# Side-chain swaps in a minibinder against a Lysobacter STAS/SEC14 domain-containing protein

The target is a STAS/SEC14 domain-containing protein from Lysobacter.

Target sequence: MRSTVKVIPDTDIIELRYAGEIDFAARIAALDDLEHRYQRDGFRRVLVNYTSAWPAEEQPGMAARFLDKLTALQFPRGARIAFLNQPDAHMAASEPVAAGFGYRMRKFRERTEAIAWLLETGP

Starting minibinder: QSWVDPLREAFDRQFEESMRAARKMEDREKREAKIKALEIDYKGLMKVVERLRREEEAEERRRRGR

Backbone model:
């Protein structure tokens, strides 16, 4: 299992945790899992945890497949997506997509800071 | 204003930077394979950008048609 999806106890934060070598195919599978568990607008606070993960070699064309999936998923407007320990080498497109769909993304190196930001109210 | 234009611009910059780095690779076979892979990725990403642009334009027409 390259990823798990669970709610952080005593919060409404959904944690998507990666482990091991992660490529776009693994990310697509994780988004499928998220989508399976998504109930209307319940995805307002998501922690994407890369702490135990590192990038794998990519098959050509997989970035486009991931973008297709990401844009089809559409997090709710006002959602907050925190990335914990995300590797520097990844597709640079996430910010324009977030802006277009009205959700916010932010990177963190500390879990407690990510959780605090996810729990903030307002813009 | 289109949100798709900044997305395309980000992909263009990424492609140009990656291509410049790939062209400096010393191993000919690795260089050629990397360039081909970058071109495949870019072409695929542009197809997604074009789909999103068509959807954006269609949404705008519906909003104006009211």
């Amino acid at each position: 299992m390259r990823s798990t999806v669970k709610v952080i106890p005593d919060t409404d934060i959904i944690e998507l945790r990666y482990a091991g070598e992660i490529d776009f195919a693994a990310r697509i599978a994780a988004l499928d899992d998220l989508e399976h568990r998504y109930q209307r607008d319940g995805f307002r606070r998501v922690l994407v945890n890369y702490t135990s993960a590192w990038p794998a070699e990519e098959q050509p064309g997989m970035a486009a497949r991931f973008l297709d999936k990401l844009t089809a998923l559409q997090f709710p407007r006002g959602a907050r997506i925190a990335f914990l320990n995300q590797p520097d080498a990844h597709m640079a497109a996430s910010e324009p997509v977030a802006a277009g769909f009205g959700y916010r993304m932010r990177k963190f190196r500390e879990r407690t800071e990510a959780i605090a930001w996810l729990l903030e109210t307002g813009p | 204003q289109s949100w798709v234009d900044p997305l395309r611009e980000a992909f263009d910059r990424q492609f140009e930077e990656s291509m410049r780095a790939a062209r400096k690779m010393e191993d000919r076979e690795k260089r050629e394979a990397k360039i081909k892979a970058l071109e495949i990725d870019y072409k695929g990403l542009m197809k997604v950008v074009e789909r999103l642009r068509r959807e954006e334009e269609a949404e705008e027409r519906r909003r104006r048609g009211r």

Every structure and binding effect described here is a computational prediction, not a measurement.

## Design 1: A10Y/F11Y

Both swaps sit in the binder's first helix. Ala10 has no steady contact with the target, while Phe11 rests against the target's Leu67, Met91 and Ala93.

The A10Y/F11Y variant is predicted to bind more tightly than the starting sequence, so it becomes the working design. Tyr10 lies against target Ala92 and Ala93, and Tyr11 keeps Leu67 and Ala93 but lets go of Met91. The binder's Gln14 also loses its hydrogen bond to the Ala92 backbone. A ring covering previously unused surface is a plausible source of the gain, but the swaps arrive together and neither can claim it alone.

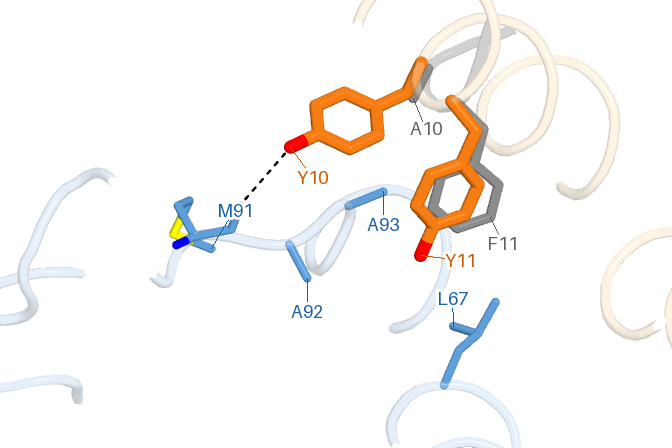
A10Y/F11Y beside target Leu67, Met91, Ala92 and Ala93, with old side chains in gray, new ones in orange and target residues in blue. These views use one predicted model apiece and draw its polar contacts as dashes; some don't hold up in repeat predictions, and the text doesn't count them.

## Design 2: A37Y

Ala37, in the binder's second helix, touches the target's Pro60. The swap replaces its methyl group with a much larger phenolic side chain.

Predicted binding with A37Y holds about level, and the working design keeps alanine. Tyr37 spreads across target Glu58, Gln59 and Pro60, while binder Trp3 loses contact with target Pro96. The extra packing may be offset by a cost, such as partly removing water from the hydroxyl.

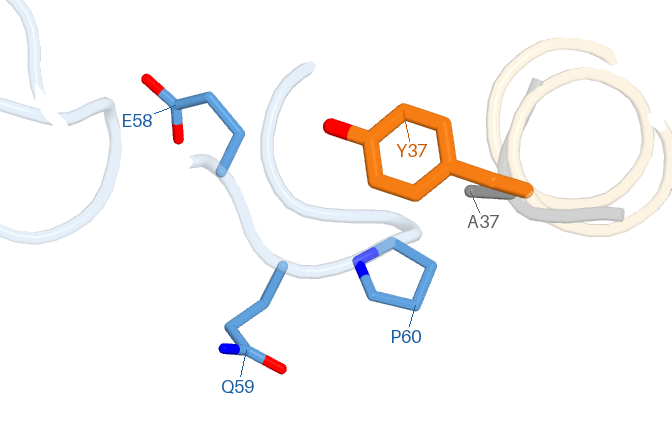
A37Y with target Glu58, Gln59 and Pro60.

## Design 3: L45M

The binder's Leu45, in the second helix, sits against Ala63, Ala64 and Leu67 of a target helix. Methionine is also hydrophobic, but longer and unbranched.

L45M comes out of the prediction as probably a worse binder, so leucine stays. Met45 meets the same target residues, and binder Arg51 even adds a hydrogen bond to the backbone of target Asp68. The contacts don't explain the loss, though holding a more flexible side chain still may carry a price.

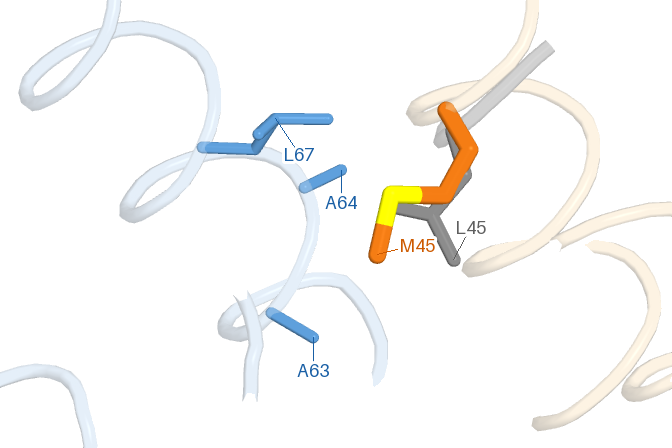
L45M against target Ala63, Ala64 and Leu67.

## Design 4: Y10F

This swap removes only the hydroxyl from binder Tyr10, which lies on the target's Ala92 and Ala93.

In the model, the variant binds about as strongly as the working design, which retains tyrosine. Phe10 covers the same alanines, suggesting that the ring does the work at this position and the hydroxyl is dispensable.

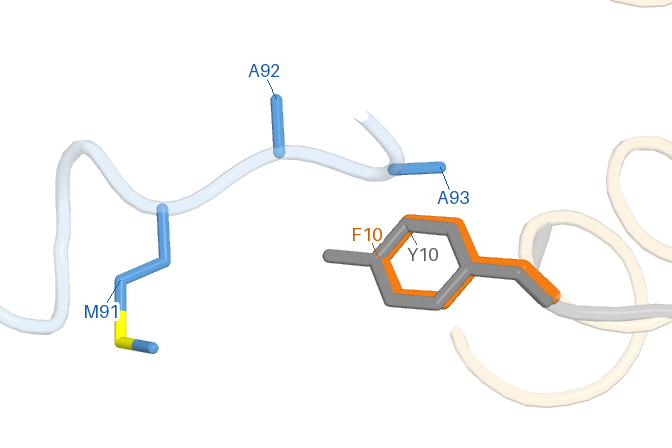
Y10F near target Met91, Ala92 and Ala93.

## Design 5: L7I

Leu7, in the binder's first helix, contacts target Ala93, Pro96 and Val97. Isoleucine is the same size but branches closer to the backbone.

Relative to the working design, computed binding improves, and L7I is carried forward. Ile7 keeps Pro96 and Val97 and gives up Ala93. Its binder neighbours adjust too, with Tyr10 reaching Pro96 and Trp3 leaving Pro96 and Val97. The benefit probably comes from how these side chains fit together around the target's proline.

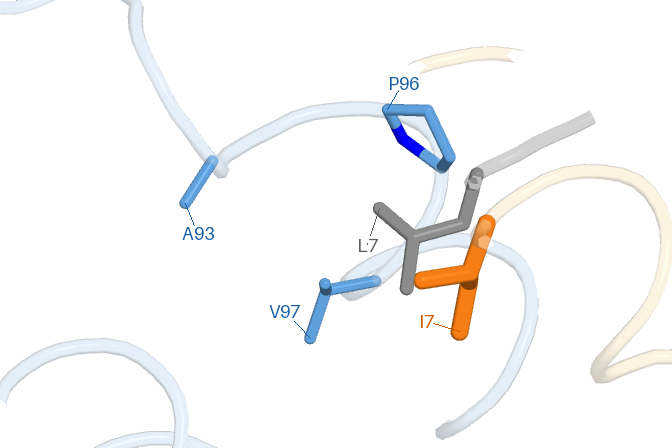
L7I with target Ala93, Pro96 and Val97.

## Design 6: L45A

Here binder Leu45, which covers target Ala63, Ala64 and Leu67, is trimmed to a methyl group.

L45A neither helps nor hurts predicted binding appreciably, and it is not adopted. Ala45 only grazes Ala64 and Leu67, but binder Asp41 now presses against target Gly61 and hydrogen-bonds to the backbone of Met62 and Ala63. Those gains may compensate for the missing packing, or the leucine may contribute little to begin with.

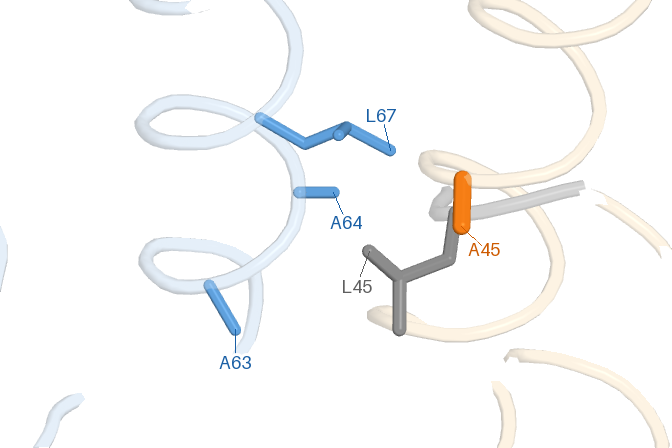
L45A facing target Ala63, Ala64 and Leu67.

## Design 7: P6M/G44I

Each binder helix takes one swap. Pro6 in the first just brushes target Pro96, and Gly44 in the second makes only marginal contact with target Ala64.

The P6M/G44I variant is expected to bind far less tightly than the working design, and both swaps are dropped. Met6 settles on Pro96 and Ile44 on target Gly61, while binder Trp3 and Ile7 pick up target Thr71 and Leu67, respectively. However, binder Tyr10, Tyr11 and Ala37 lose their respective contacts with target Pro96, Leu67 and Pro60. Bulk in place of glycine may wedge the binder into a poorer position, although losing the proline could also matter.

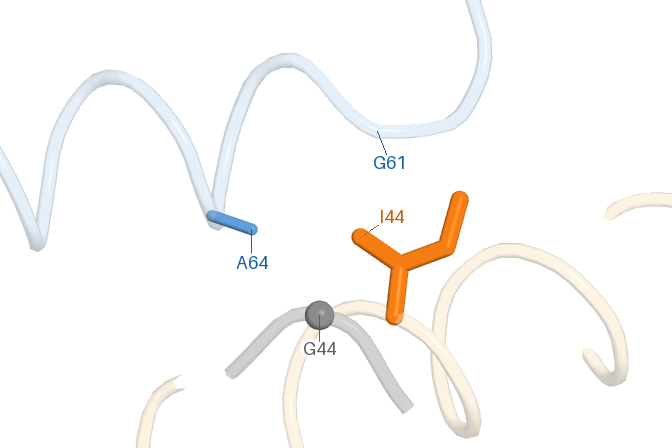
The G44I swap beside target Gly61 and Ala64.

## Design 8: D41E

Asp41, in the binder's second helix, hydrogen-bonds to the backbone of target Gly61, where a loop leads into a helix. Glutamate keeps the charge and adds a methylene group.

Predicted binding with D41E worsens sharply, so aspartate remains. Yet Glu41 looks well connected: it hydrogen-bonds to the backbone of target Gly61, Ala63 and Ala64 and leans on Gly61 and Ala63. These contacts don't account for the result. Exposed backbone NH groups at the start of a helix generally suit a carboxylate, but the longer side chain may reach them only with strain.

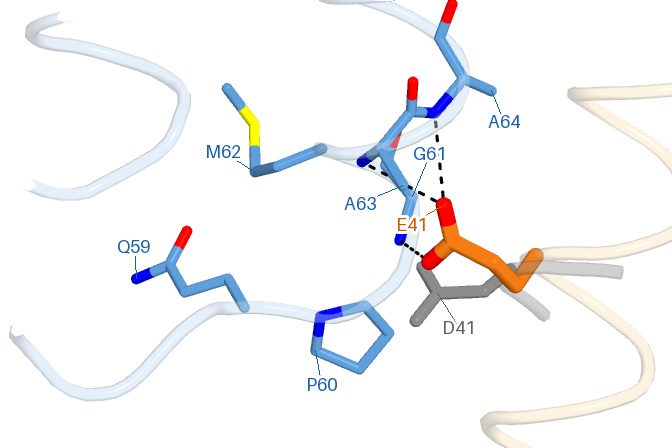
D41E alongside the target stretch from Gln59 to Ala64.

## Design 9: R51H

Further along the binder's second helix, Arg51 forms a salt bridge with target Asp68 and a hydrogen bond with target Thr71.

The prediction marks R51H as probably a much worse binder, and it is set aside. His51 finds no lasting partner on the target, and binder Val48 loses its contact with Asp68. Histidine is shorter and mostly uncharged at neutral pH, so it likely lacks both the reach and the charge to stand in for arginine.

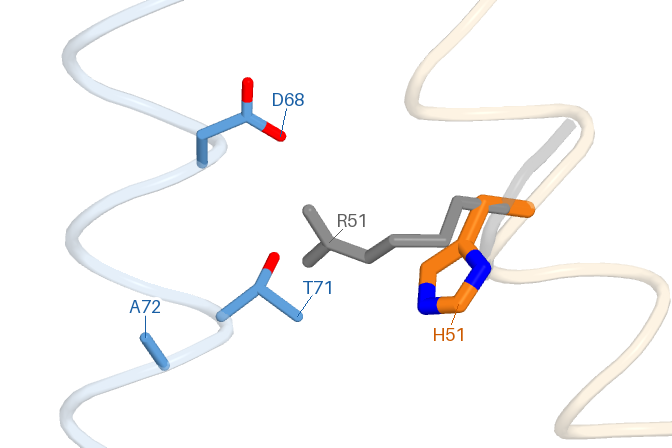
R51H with target Asp68, Thr71 and Ala72.

## Design 10: R51E

The same binder arginine, partner to target Asp68 and Thr71, now has its charge reversed.

As modelled, this variant binds far less strongly than the working design, so Arg51 stays. Glu51 puts a negative charge close to Asp68, presumably turning attraction into repulsion. Since histidine also fares badly, losing arginine's own interactions may be damaging enough without that repulsion.

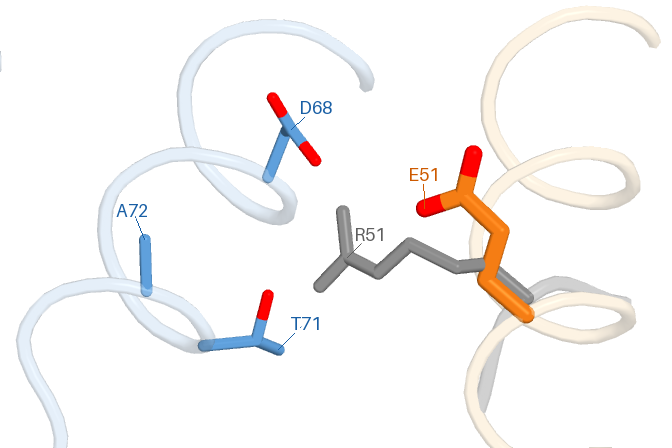
R51E opposite target Asp68, Thr71 and Ala72.

## Design 11: V48N

Binder Val48, about a helical turn before Arg51, nestles against target Leu67 and Asp68. Asparagine is similar in size but polar.

Compared with the working design, predicted binding deteriorates severely, and valine is kept. The model cannot place this variant on the target with confidence, so there are no new contacts to interpret. A reasonable guess is that an amide, which needs hydrogen-bond partners, is poorly suited to lying against Leu67.

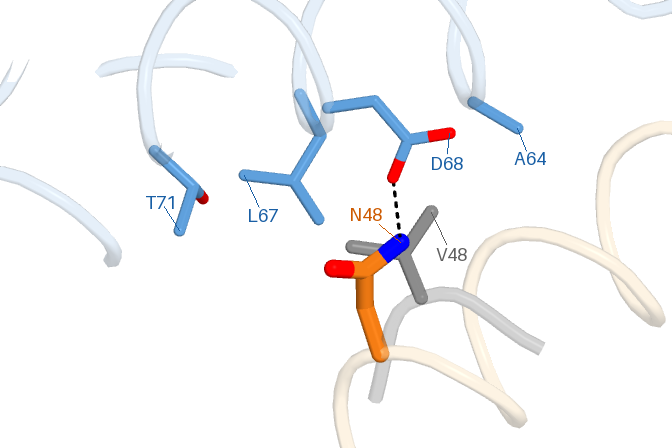
V48N with target Ala64, Leu67, Asp68 and Thr71.

## Design 12: D41G

This swap removes the side chain of binder Asp41, which hydrogen-bonds to the target's Gly61 backbone.

D41G hurts computed binding badly and is discarded. Gly41 scarcely reaches Gly61, and the hydrogen bond is gone. Glycine may also loosen the binder's helix. Taken with D41E, this suggests that the position needs a carboxylate held at aspartate's particular length.

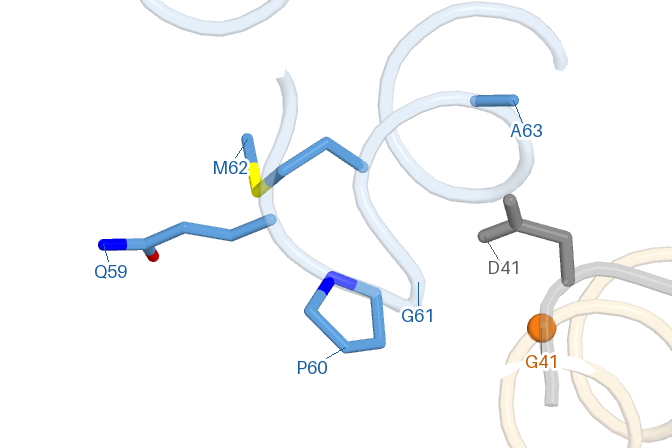
D41G beside the target stretch from Gln59 to Ala63.

## Design 13: P6R/Y11F

Both swaps are in the binder's first helix. In the working design, Pro6 skims target Pro96 and Tyr11 rests on target Leu67.

The P6R/Y11F variant is predicted to bind far more weakly than the working design, so neither swap is kept. Arg6 makes no stable contact with the target, and Phe11 still meets Leu67, which leaves the large drop unexplained by contacts. Both designs that replace Pro6 do poorly, hinting that it helps shape the start of the helix. Each includes a second swap, though, and here the missing Tyr11 hydroxyl could be responsible.

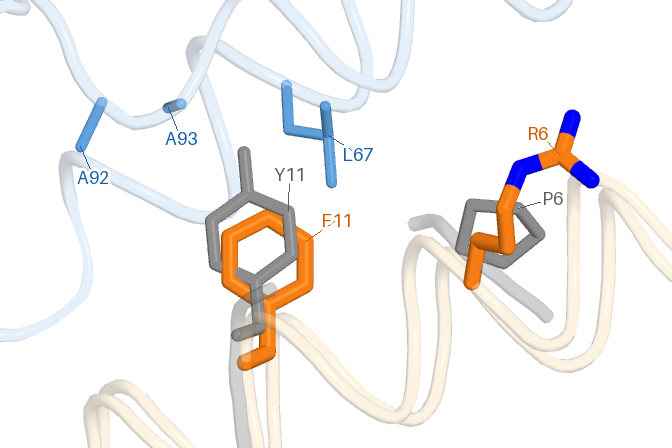
P6R/Y11F with target Leu67, Ala92 and Ala93.

## Design 14: A37F

Binder Ala37, which touches Pro60 in the target's loop, is replaced by phenylalanine.

Predicted binding with A37F improves, and the swap joins the working design. Phe37 extends over target Glu58, Gln59 and Pro60, while binder Leu45 loses contact with target Ala63. Tyrosine reaches the same loop residues in design 2 without a gain, so a plain ring may offer the packing without the cost of accommodating a hydroxyl. The comparison is imperfect, because that design lacks L7I.

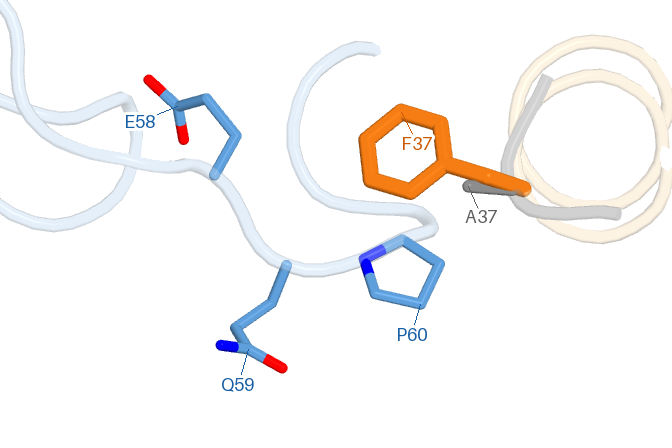
A37F against target Glu58, Gln59 and Pro60.

## Design 15: I7L

Binder Ile7, lying on target Pro96 and Val97, reverts to the original leucine, now with Phe37 present.

By the prediction, I7L is probably a worse binder, and isoleucine stays. Leu7 keeps both partners and adds target Leu67, while binder Trp3 regains target Val97 and binder Leu45 regains target Ala63. Binder Tyr10, however, loses its contact with Pro96 and its hydrogen bond to the target's Ala92 backbone. This agrees with design 5 and suggests that isoleucine helps partly by letting Tyr10 seat well.

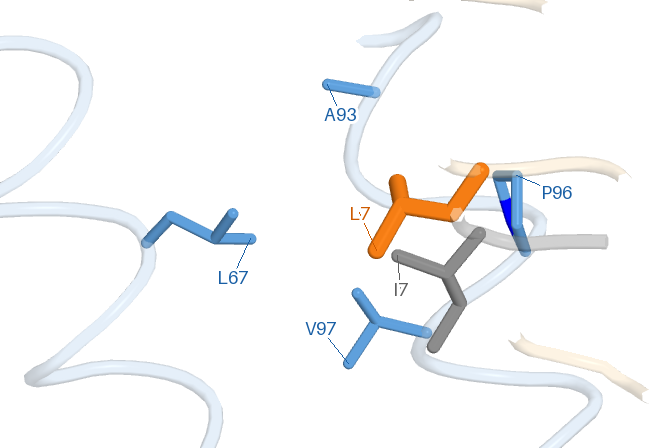
I7L among target Leu67, Ala93, Pro96 and Val97.

## Design 16: I40F

Ile40 sits one turn from Phe37 in the binder's second helix, and both contact target Pro60. The swap brings another aromatic ring to this loop.

The variant is modelled as binding less strongly than the working design, which keeps Ile40. Phe40 touches Pro60 and also target Gly61, and binder Leu45 recovers target Ala63. The added contacts offer no clear reason for the loss, although a second ring might crowd the space near Phe37 and Asp41 on the binder.

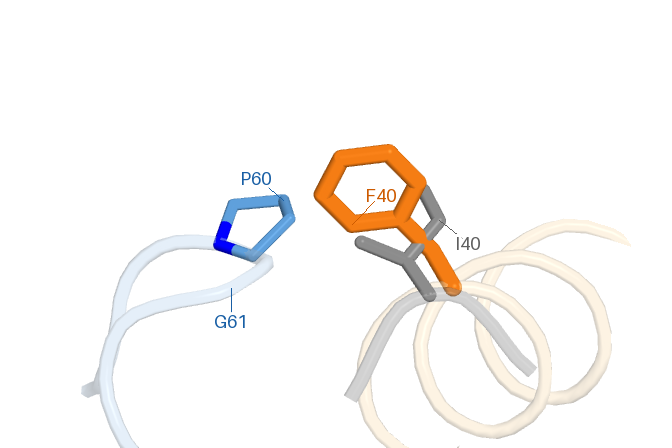
I40F next to target Pro60 and Gly61.

## Design 17: I7Y/L45I

In the binder's first helix, Ile7 contacts target Pro96 and Val97. In the second, Leu45 contacts target Ala64 and Leu67.

Against the working design, computed binding declines, and the pair is not carried forward. Tyr7 holds only Val97. Ile45 keeps the leucine's partners, but binder Val48 loses Leu67. The ring may fit poorly beside Pro96, or the changed branching at position 45 may disturb Val48, and this design cannot separate the two.

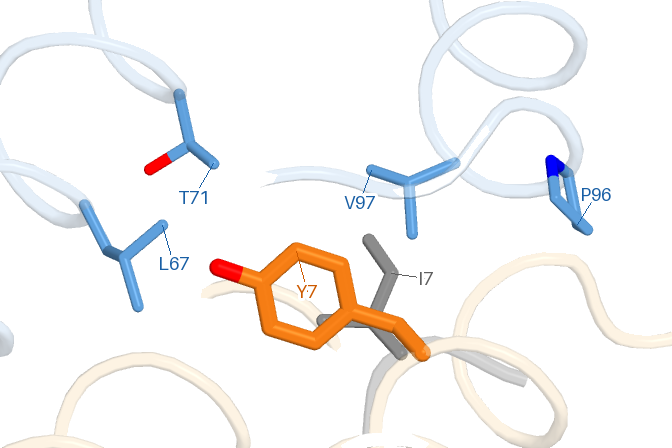
The I7Y swap with target Leu67, Thr71, Pro96 and Val97.

## The final design and what the target wants

The best design overall is design 14, which carries L7I/A10Y/F11Y/A37F. It is predicted to bind far better than the starting minibinder, and its interface is modelled with confidence.

Final sequence: QSWVDPIREYYDRQFEESMRAARKMEDREKREAKIKFLEIDYKGLMKVVERLRREEEAEERRRRGR

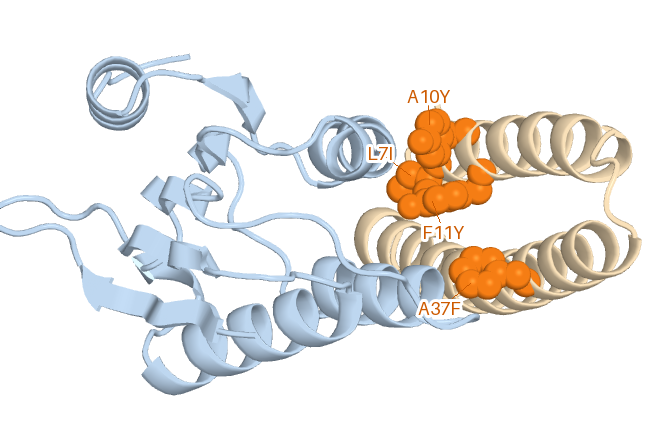
The whole final complex, with the target in pale blue, the binder in pale orange and the L7I/A10Y/F11Y/A37F side chains as orange spheres.

On the binder's first helix, the predictions favor isoleucine over leucine at position 7, against target Pro96 and Val97. They also favor the aromatic pair at positions 10 and 11, covering target Ala92, Ala93, Pro96 and Leu67. Tyrosine and phenylalanine do about equally well at position 10, while tyrosine is the safer choice at 11. Just before this helix, binder Trp3 lies on target Gly100 and Phe101, though no swap tests it.

On the second helix, they favor phenylalanine at position 37 over the target's Glu58 to Pro60 loop, with isoleucine beside it at 40. The positions most sensitive to single swaps call for aspartate at 41 to meet the target's Gly61 backbone, a hydrophobic valine at 48 against Leu67 and Asp68, and arginine at 51 for Asp68 and Thr71. Binder position 45 accepts leucine or alanine, and Leu52, which rests on target Thr71, is untested.

The predictions argue against lengthening or removing the binder's Asp41 side chain, making position 48 polar, and removing or reversing the charge at 51. Methionine at 45 and phenylalanine at 40 carry smaller penalties. Replacing Pro6 or Gly44, or putting tyrosine at 7, also deserves caution, though that evidence comes only from paired swaps. Several variants gain contacts and still lose predicted affinity, so side-chain length, shape and charge appear to be better guides here than how much of the target a residue touches.